# Shaping a minibinder for the yeast phosphatase SIW14

The target is the tyrosine-protein phosphatase domain of inositol diphosphatase SIW14 from Saccharomyces cerevisiae.

Target sequence: NFSHVVGEIYRSSFPRQENFSFLHERLKLKSILVLIPEEYPQENLNFLKLTGIKLYQVGMSGNKEPFVNIPSHLLTKALEIVLNPANQPILIHCNRGKHRTGCLIGCIRKLQNWSLTMIFDEYRRFAFPKARALDQQFIEMYDDDEIKRIA

Starting minibinder, 85 residues: GIMEKLIEEIREYAKNLSSDELAEKLIKSQKDFLKKNGDKLSDKEIDAVYILFWNAIDAEEDERPEKIGELINEAIKIAIKELNQ

The two are predicted to dock like this:
């Protein structure tokens, strides 16, 4: 579920060993932002050590019915990391690159002044076949005033 | 060309292999293809190969057999977009 987002920002599913040379040698990543709370597997930790790629972790629970569970302050923290040019090129991922990643990318698109129609079309395309109404509700409700003040 | 043959081969794998066999075949196919052809490919073509296999392998991992074909077609579209940027 890999794609380019904007500038030197990328999105994906969980990186596997066959992805590592692409991330390091082709994309020349400076950092990775992981959105799940679980510790990275040893294979991925070894890759980070060998390459010097910096790992940021902002672990979030996914949105689950009936609640929008992603705290806005964690989303804002994640945005501060991603939008800092010193961390770029940067990869954003969760497990499948659909839900938590889709929420974060949707909020980036809000900052770019995309219409909600365009934002939700992109979200649903990457979340297919498991799109969640609660993720779309989160993106719509997210108040980007705080991140605009810092940026 | 080389990229068109690869894309056609991946479509055939998706049609003809069980989901259990498909992921193993895709991982091996990526390694073999880059080893055989990597020095003949442009930078854009190399990037497109990595993107194609990343998304194709994810398609198998994600799902129900009836949706794998749609997801493989999306992986192909994304790779073609990379070639044309």
């Amino acid at each position: 579920n890999f794609s380019h987002v904007v500038g030197e920002i990328y999105r994906s599913s969980f990186p596997r060993q066959e992805n590592f040379s692409f991330l390091h040698e082709r994309l020349k990543l400076k950092s990775i932002l992981v959105l799940i709370p679980e510790e990275y597997p040893q294979e991925n930790l070894n890759f980070l050590k060998l390459t010097g790629i910096k790992l940021y972790q902002v672990g979030m629970s996914g949105n689950k019915e009936p609640f929008v569970n992603i705290p806005s302050h964690l989303l804002t923290k994640a945005l501060e990391i991603v939008l800092n040019p010193a961390n770029q090129p940067i990869l954003i991922h969760c497990n499948r690159g659909k839900h938590r990643t889709g929420c974060l990318i949707g909020c980036i698109r809000k900052l770019q002044n995309w219409s909600l129609t365009m934002i939700f079309d992109e979200y649903r395309r990457f979340a297919f076949p498991k799109a969640r109404a609660l993720d779309q509700q989160f993106i719509e409700m997210y108040d980007d005033d705080e991140i605009k003040r810092i940026a | 060309g080389i990229m068109e043959k690869l894309i056609e081969e991946i479509r055939e794998y998706a049609k003809n292999l069980s989901s259990d066999e498909l992921a193993e075949k895709l991982i091996k196919s990526q390694k073999d293809f880059l080893k055989k052809n990597g020095d003949k490919l442009s930078d854009k073509e190399i990037d497109a190969v990595y993107i194609l296999f990343w998304n194709a392998i994810d398609a198998e991992e994600d799902e129900r057999p009836e949706k794998i074909g749609e997801l493989i077609n999306e992986a192909i579209k994304i790779a073609i977009k990379e070639l044309n940027q």

The site on the target includes a hydrophobic patch formed by Phe2, Pro15, Phe22 and Leu23, bordered by Asn1, Ser13, Arg16 and Arg26. The binder lays its third helix across this patch, while its fourth helix faces the target's Arg125, Phe126, Phe128 and Pro129.

All structures here are models, and the binding outcomes are predicted from them rather than measured. Each step mutates the baseline, meaning the best design so far, and is compared with it. Mutations are always in the binder.

## Gln30Asn

What happens when Gln30Asn shortens an amide side chain in helix 2? Computed binding goes up, and this variant becomes the baseline. Both glutamine and asparagine only graze the target's Glu18, and the binder's Glu61 loses a backbone hydrogen bond to target Arg96, so the contacts do not explain the gain.

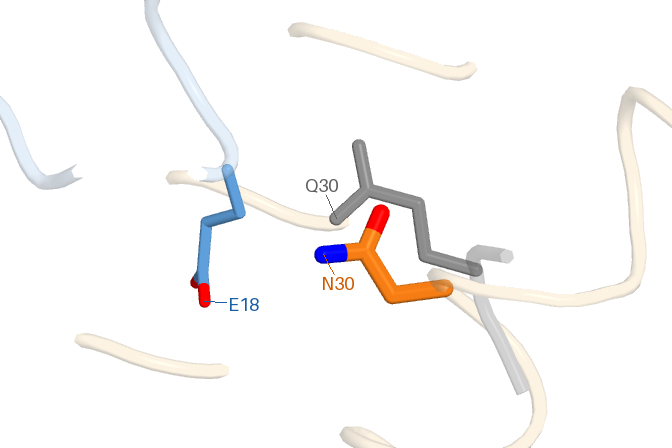
Gln30Asn beside target Glu18, with the old side chain in gray, the new one in orange and the target in blue. Throughout, dashed lines are the polar contacts of just the one model drawn; only those that persist from model to model count as bonds in the text.

## Glu61Gly + Glu74Asp

How does the design respond to Glu61Gly + Glu74Asp, in helices 3 and 4? It scores about level with the baseline, which stays. Glycine gives up a salt bridge to target Arg16 and merely brushes Arg96, while the shorter Asp74 loses the bridge to target Arg125. Neither ion pair seems essential in this setting.

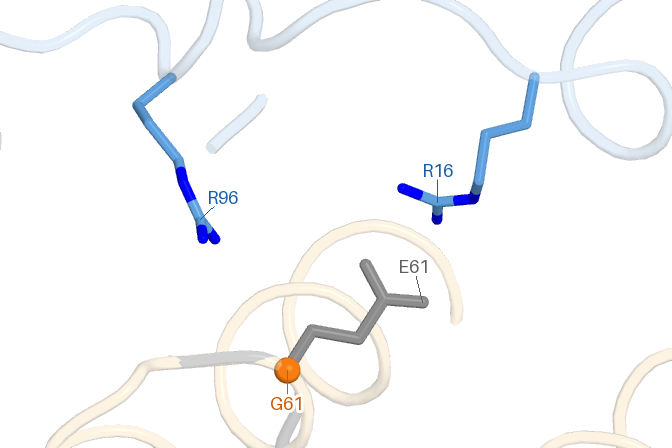
Glu61Gly with the target's Arg16 and Arg96.

## Asn30Met

Does a long, nonpolar side chain suit helix 2, as in Asn30Met? The variant scores below the baseline, so Asn30 remains. Methionine rests against target Glu18, which asparagine hardly reaches. Elsewhere, some contacts form, but the binder loses those from Asn55 to target Phe2, Lys67 to target Phe128 and Glu74 to target Arg125. The added packing may come at the expense of the wider fit.

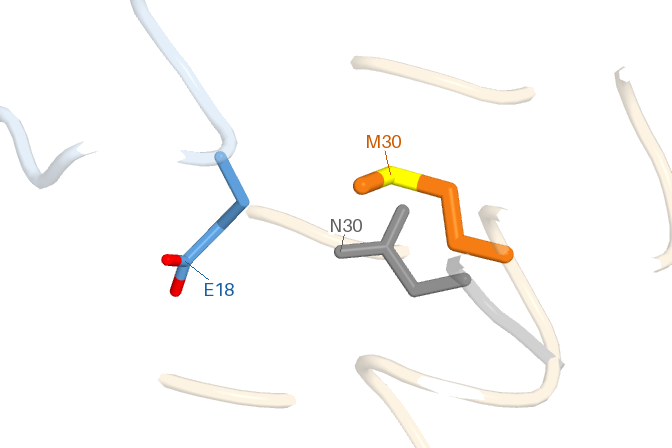
Asn30Met next to the target's Glu18.

## Asp32Glu + Glu61Asp

What if Asp32Glu + Glu61Asp lengthens one acidic side chain and shortens another? Computed binding edges up, and both mutations are carried forward. Position 32, in helix 2, has no lasting contact with the target in either form. Position 61 switches its salt bridge from target Arg16 to Arg96, which might help, though the two mutations are not tested separately.

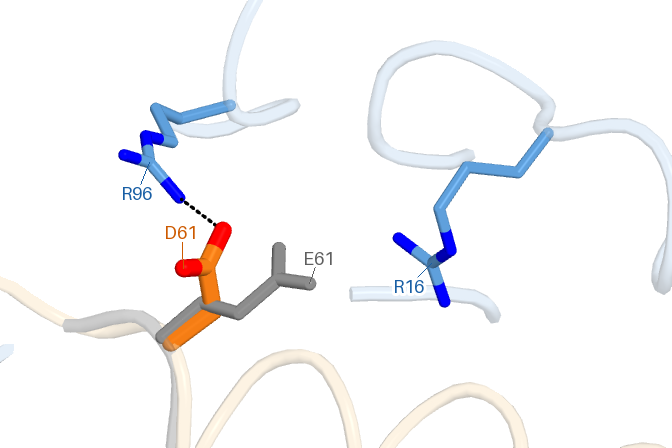
Glu61Asp with target residues Arg16 and Arg96.

## Asn55Met

How does Asn55Met, in helix 3, fare? Computed binding drops sharply, and the mutation is discarded. Asn55 lies against the target's Asn1 and Phe2 and hydrogen-bonds to their backbone. With methionine, the binder cannot be placed reliably on the target. A likely reason is that a thioether cannot reproduce the hydrogen bonds of an amide.

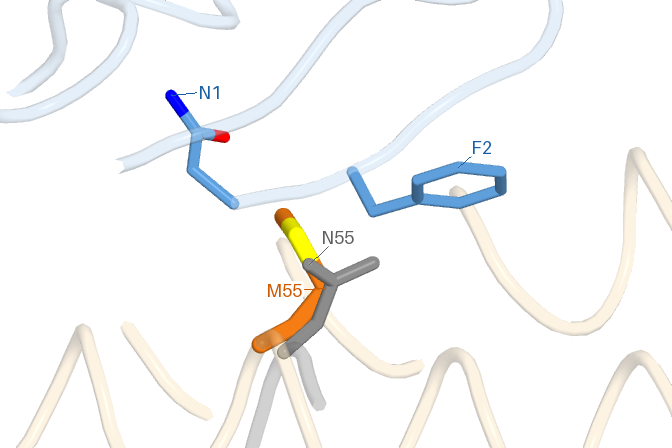
Asn55Met with the target's Asn1 and Phe2.

## Asp62Glu

What does the extra reach of Asp62Glu do in the loop after helix 3? Computed binding is essentially unchanged, and Asp62 stays. Glutamate keeps the salt bridge to target Lys98, adds bridges to Arg96 and Lys130, and touches Pro129. Meanwhile, the binder's Asp58 and Glu63 lose their bridges to target Arg16 and Lys130, respectively, so gains and losses may cancel.

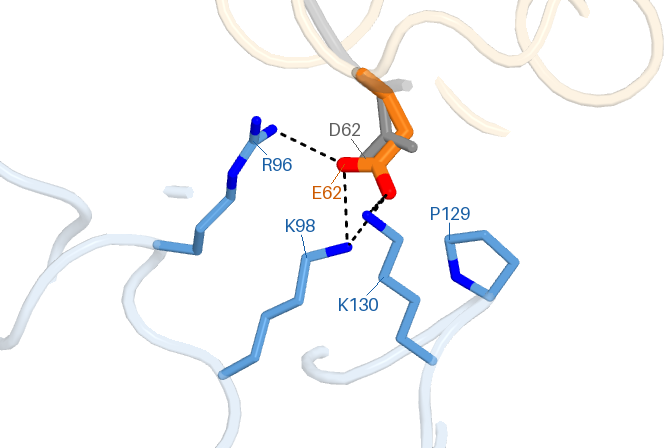
Asp62Glu among the target's Arg96, Lys98, Pro129 and Lys130.

## Glu70Phe

What comes of placing an aromatic ring on helix 4 with Glu70Phe? The variant scores about the same as the baseline and is not kept. Glutamate already leans on target Phe128, and phenylalanine does likewise. Elsewhere, some packing is gained while salt bridges to target Lys98 and Arg125 disappear. Pairing two rings brings no evident net benefit here.

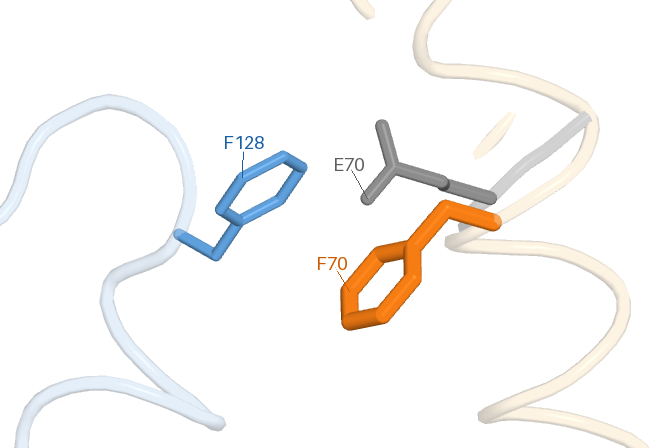
Glu70Phe beside the target's Phe128.

## Tyr50His

How does a smaller, more polar ring in helix 3, Tyr50His, compare? Computed binding goes down, so tyrosine stays. Tyr50 spans the target's Phe22 and Arg26, whereas histidine reaches only Phe22. Contacts also shift farther away, but a plausible reading is that the larger ring is needed to cover both neighbors.

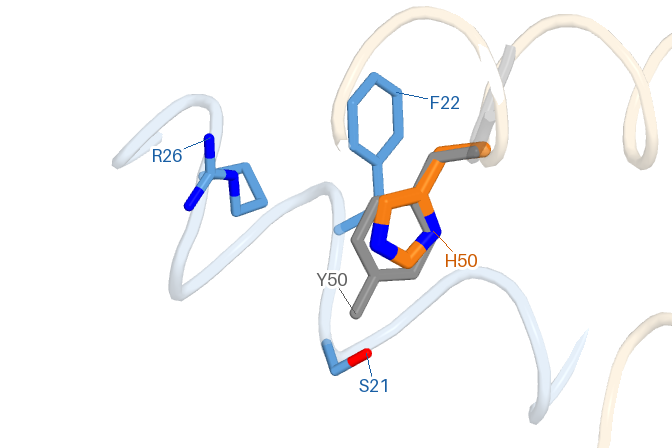
Tyr50His with the target's Ser21, Phe22 and Arg26.

## Asp58Ser + Lys77Glu

What follows when Asp58Ser + Lys77Glu removes a charge from helix 3 and reverses one on helix 4? Computed binding holds roughly steady, and the baseline is unchanged. Serine preserves the hydrogen bond to the backbone of target Asn1 but loses aspartate's hydrogen bond to Ser13 and salt bridge to Arg16. Position 77 loses only a glancing contact with target Arg125. Those links appear dispensable, at least in this combination.

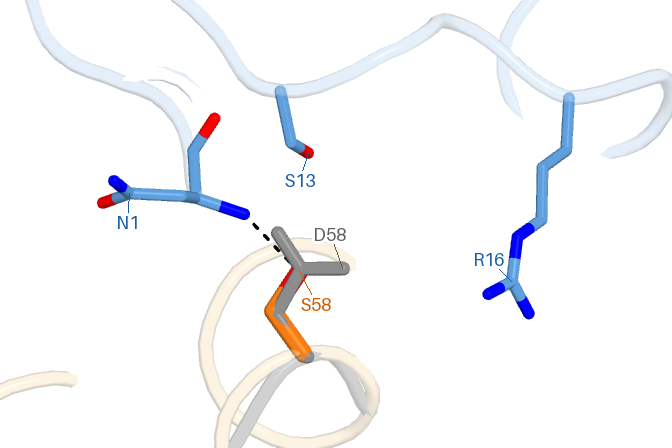
Asp58Ser with the target's Asn1, Ser13 and Arg16.

## Asp61Glu + Lys67Val

Where does Asp61Glu + Lys67Val leave the design? It scores slightly above the baseline and replaces it. The restored Glu61 gives up the bridge to target Arg96 and only skims Arg16 in this model. On helix 4, lysine lies against target Phe128 and Pro129, and valine against Phe128 alone. A compact nonpolar residue may suit that surface, but the gain cannot be assigned to either mutation.

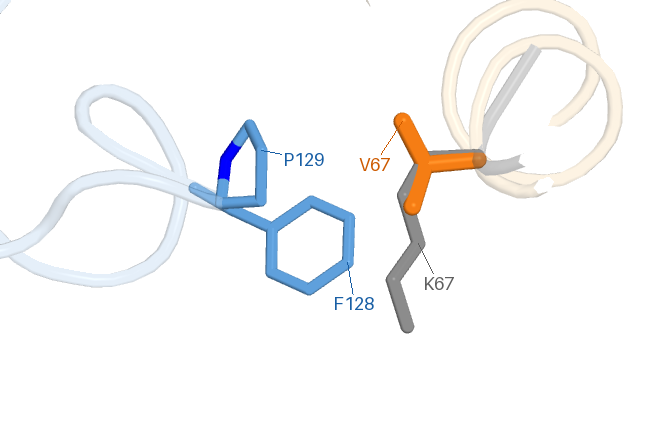
Lys67Val near the target's Phe128 and Pro129.

## Trp54Leu

What happens when Trp54Leu exchanges one hydrophobic residue for another in helix 3? The variant scores far below the baseline and is dropped. Tryptophan nestles among the target's Phe2, Ser12, Pro15, Asn19, Phe22 and Leu23 and hydrogen-bonds to Ser13. The leucine variant has no dependable modeled position, probably because leucine can neither fill that space nor supply the hydrogen bond.

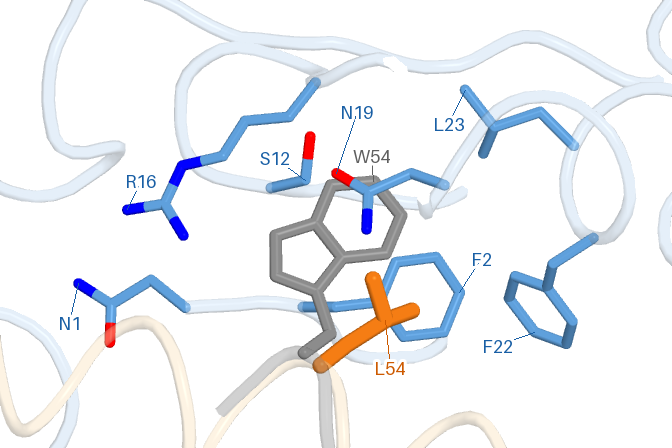
Trp54Leu amid target residues including Phe2, Ser12, Asn19, Phe22 and Leu23.

## Asp43Ser + Arg64Asp + Lys81Glu

How do the charge changes in Asp43Ser + Arg64Asp + Lys81Glu play out? Computed binding rises a little, and all three join the baseline. In helix 3, Ser43 keeps the backbone hydrogen bond to target Arg26 and replaces the salt bridge with another hydrogen bond. Loop position 64 makes no stable contact before or after.

On helix 4, Glu81 forms a salt bridge with target Arg125, where lysine had no steady partner. This may help offset the loop's lost bridges to target Arg96 and Lys98, although the credit belongs to the set.

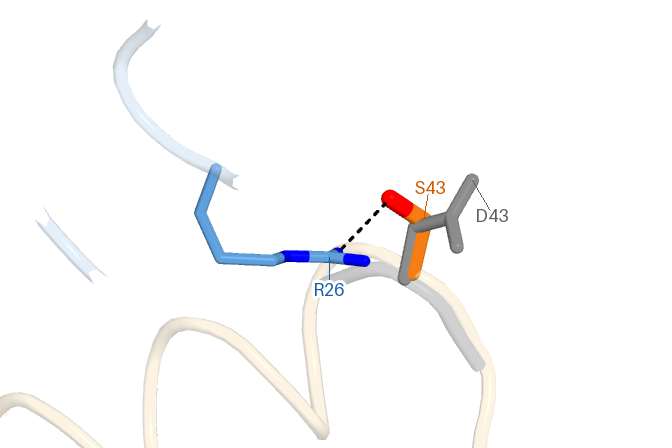
Asp43Ser beside the target's Arg26.

## Trp54Tyr + Asn55Ile

What is the effect of changing two neighbors in helix 3 with Trp54Tyr + Asn55Ile? Computed binding falls steeply, and neither is kept. No convincing arrangement of the complex emerges. Tyrosine is aromatic but may cover the target's hydrophobic patch less fully than tryptophan, and isoleucine has no amide for the backbone of target Asn1 and Phe2. Either mutation could be responsible, since both positions are sensitive on their own.

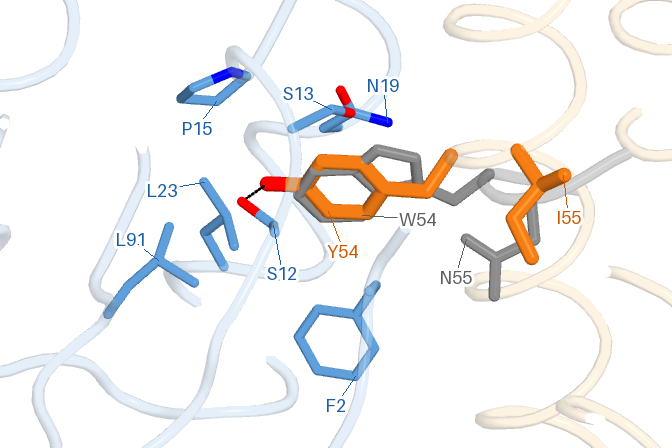
Trp54Tyr + Asn55Ile with target residues including Phe2, Ser13, Pro15 and Leu23.

## Tyr50Ile + Asn55Leu

How does helix 3 take two aliphatic residues, Tyr50Ile + Asn55Leu? This pair scores far below the baseline, which stands. The binder's placement becomes uncertain, so new contacts cannot be read. Leucine is close to asparagine in size but cannot make its hydrogen bonds, a shortcoming shared with methionine and isoleucine. Removing the ring that covers target Phe22 and Arg26 may add to the loss.

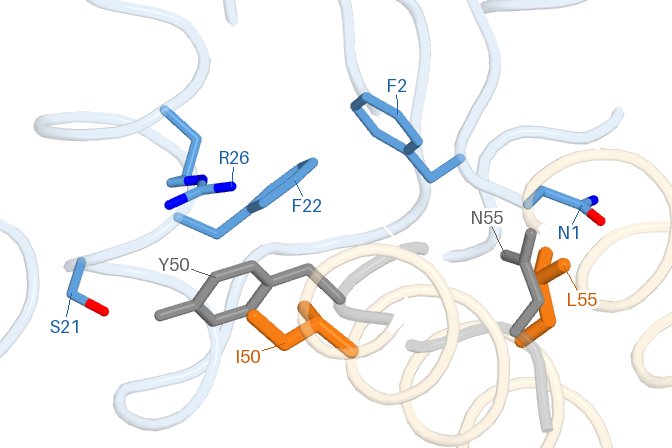
Tyr50Ile + Asn55Leu with the target's Asn1, Phe2, Ser21, Phe22 and Arg26.

## Glu74Asp + Glu81Lys

What does Glu74Asp + Glu81Lys do on helix 4? Computed binding goes down, and both glutamates stay. In the baseline, each forms a salt bridge with target Arg125. Asp74 scarcely reaches that arginine, and Lys81, now of like charge, has no steady contact. Glu74Asp was tolerated earlier alongside Glu61Gly, so the cost may come from reversing position 81 or from losing both bridges together.

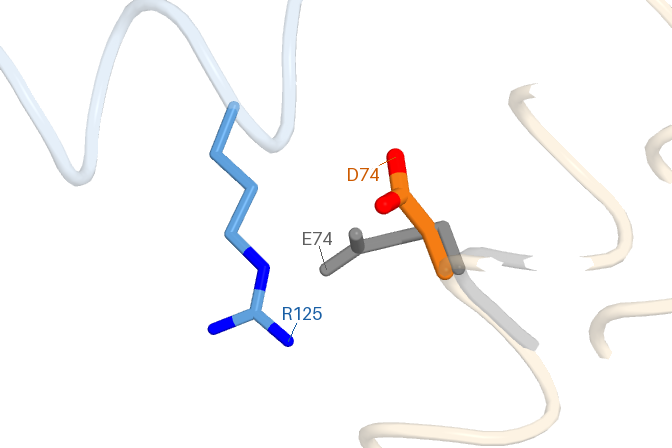
Glu74Asp with the target's Arg125.

## Asp47Arg + Ile78Phe

How do the larger side chains of Asp47Arg + Ile78Phe fare in helices 3 and 4? Computed binding goes down by a wide margin, and the pair is set aside. Asp47 rests on target Phe22 and pairs with Arg26, whereas arginine lies against target Tyr10 and Leu27. The binder's Ser43 and Tyr50 also lose hold of Arg26.

Phe78 keeps isoleucine's contact with target Phe126 and adds Arg125. Repulsion between binder Arg47 and target Arg26 therefore seems the likelier cause, though the mutation is not tested alone.

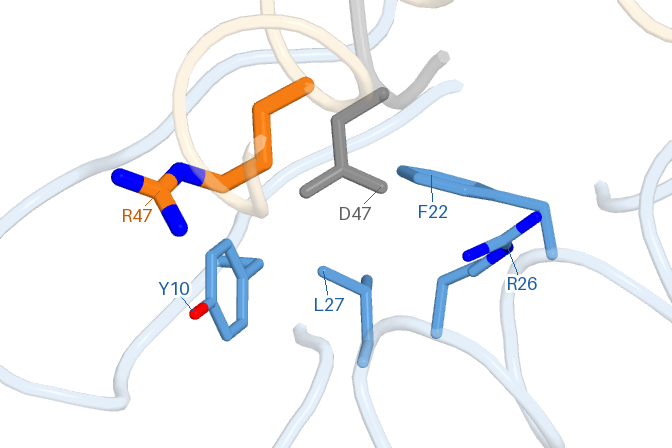
Asp47Arg with the target's Tyr10, Phe22, Arg26 and Leu27.

## Ser43Gln + Ile46Trp

What results when Ser43Gln + Ile46Trp adds bulk early in helix 3? The variant scores below the baseline and is not adopted. Glutamine loses serine's hydrogen bonds to target Arg26, only brushing it and Leu27. Tryptophan keeps isoleucine's contact with Arg26 and also reaches target Phe22. The binder's Asp39 gains a bridge to Arg26, but its Asp47 and Tyr50 lose their contacts with that arginine, suggesting that the bulk disturbs a well-fitted cluster.

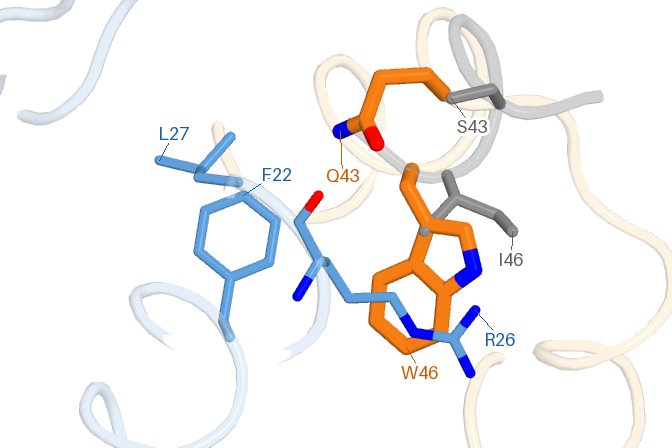
Ser43Gln + Ile46Trp with the target's Phe22, Arg26 and Leu27, the old binder laid onto the new pose.

## The resulting design

The best design overall is the baseline reached with Asp43Ser + Arg64Asp + Lys81Glu. Relative to the start, it carries Gln30Asn + Asp32Glu + Asp43Ser + Arg64Asp + Lys67Val + Lys81Glu, with position 61 back at glutamate. Its computed binding is far above that of the starting design, and its interface is predicted with confidence.

Final sequence: GIMEKLIEEIREYAKNLSSDELAEKLIKSNKEFLKKNGDKLSSKEIDAVYILFWNAIDAEEDEDPEVIGELINEAIKIAIEELNQ

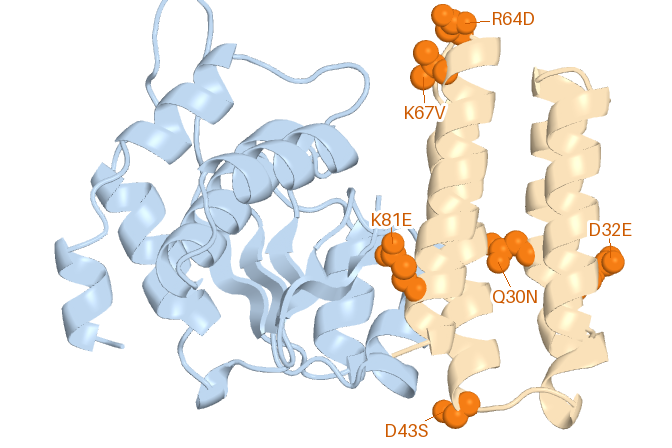
The whole final complex, with the target in pale blue, the binder in pale orange and the side chains that differ from the start as orange spheres.

## What SIW14 wants from a binder

The predictions favor an interface centered on binder helix 3. Position 54 calls for tryptophan, which covers the target's hydrophobic patch and hydrogen-bonds to Ser13. Position 55 calls for asparagine, whose amide meets the backbone of target Asn1 and Phe2. Around the target's Phe22 and Arg26, the favored binder residues are tyrosine at 50, aspartate at 47, isoleucine at 46 and a small hydrogen-bonding residue at 43.

On helix 4, the best-scoring design offers glutamates at 74 and 81 to target Arg125, and the nonpolar Val67, Leu71 and Ile78 to target Pro129, Phe128 and Phe126. In helix 2, asparagine at 30 scores above both glutamine and methionine. Binder positions 58, 61, 62 and 70 appear more forgiving, and extra contacts there need not raise computed binding.

The predictions argue against shrinking Trp54 or Tyr50, making position 55 nonpolar, withdrawing both acidic partners from target Arg125, and crowding target Arg26 with bulk or positive charge.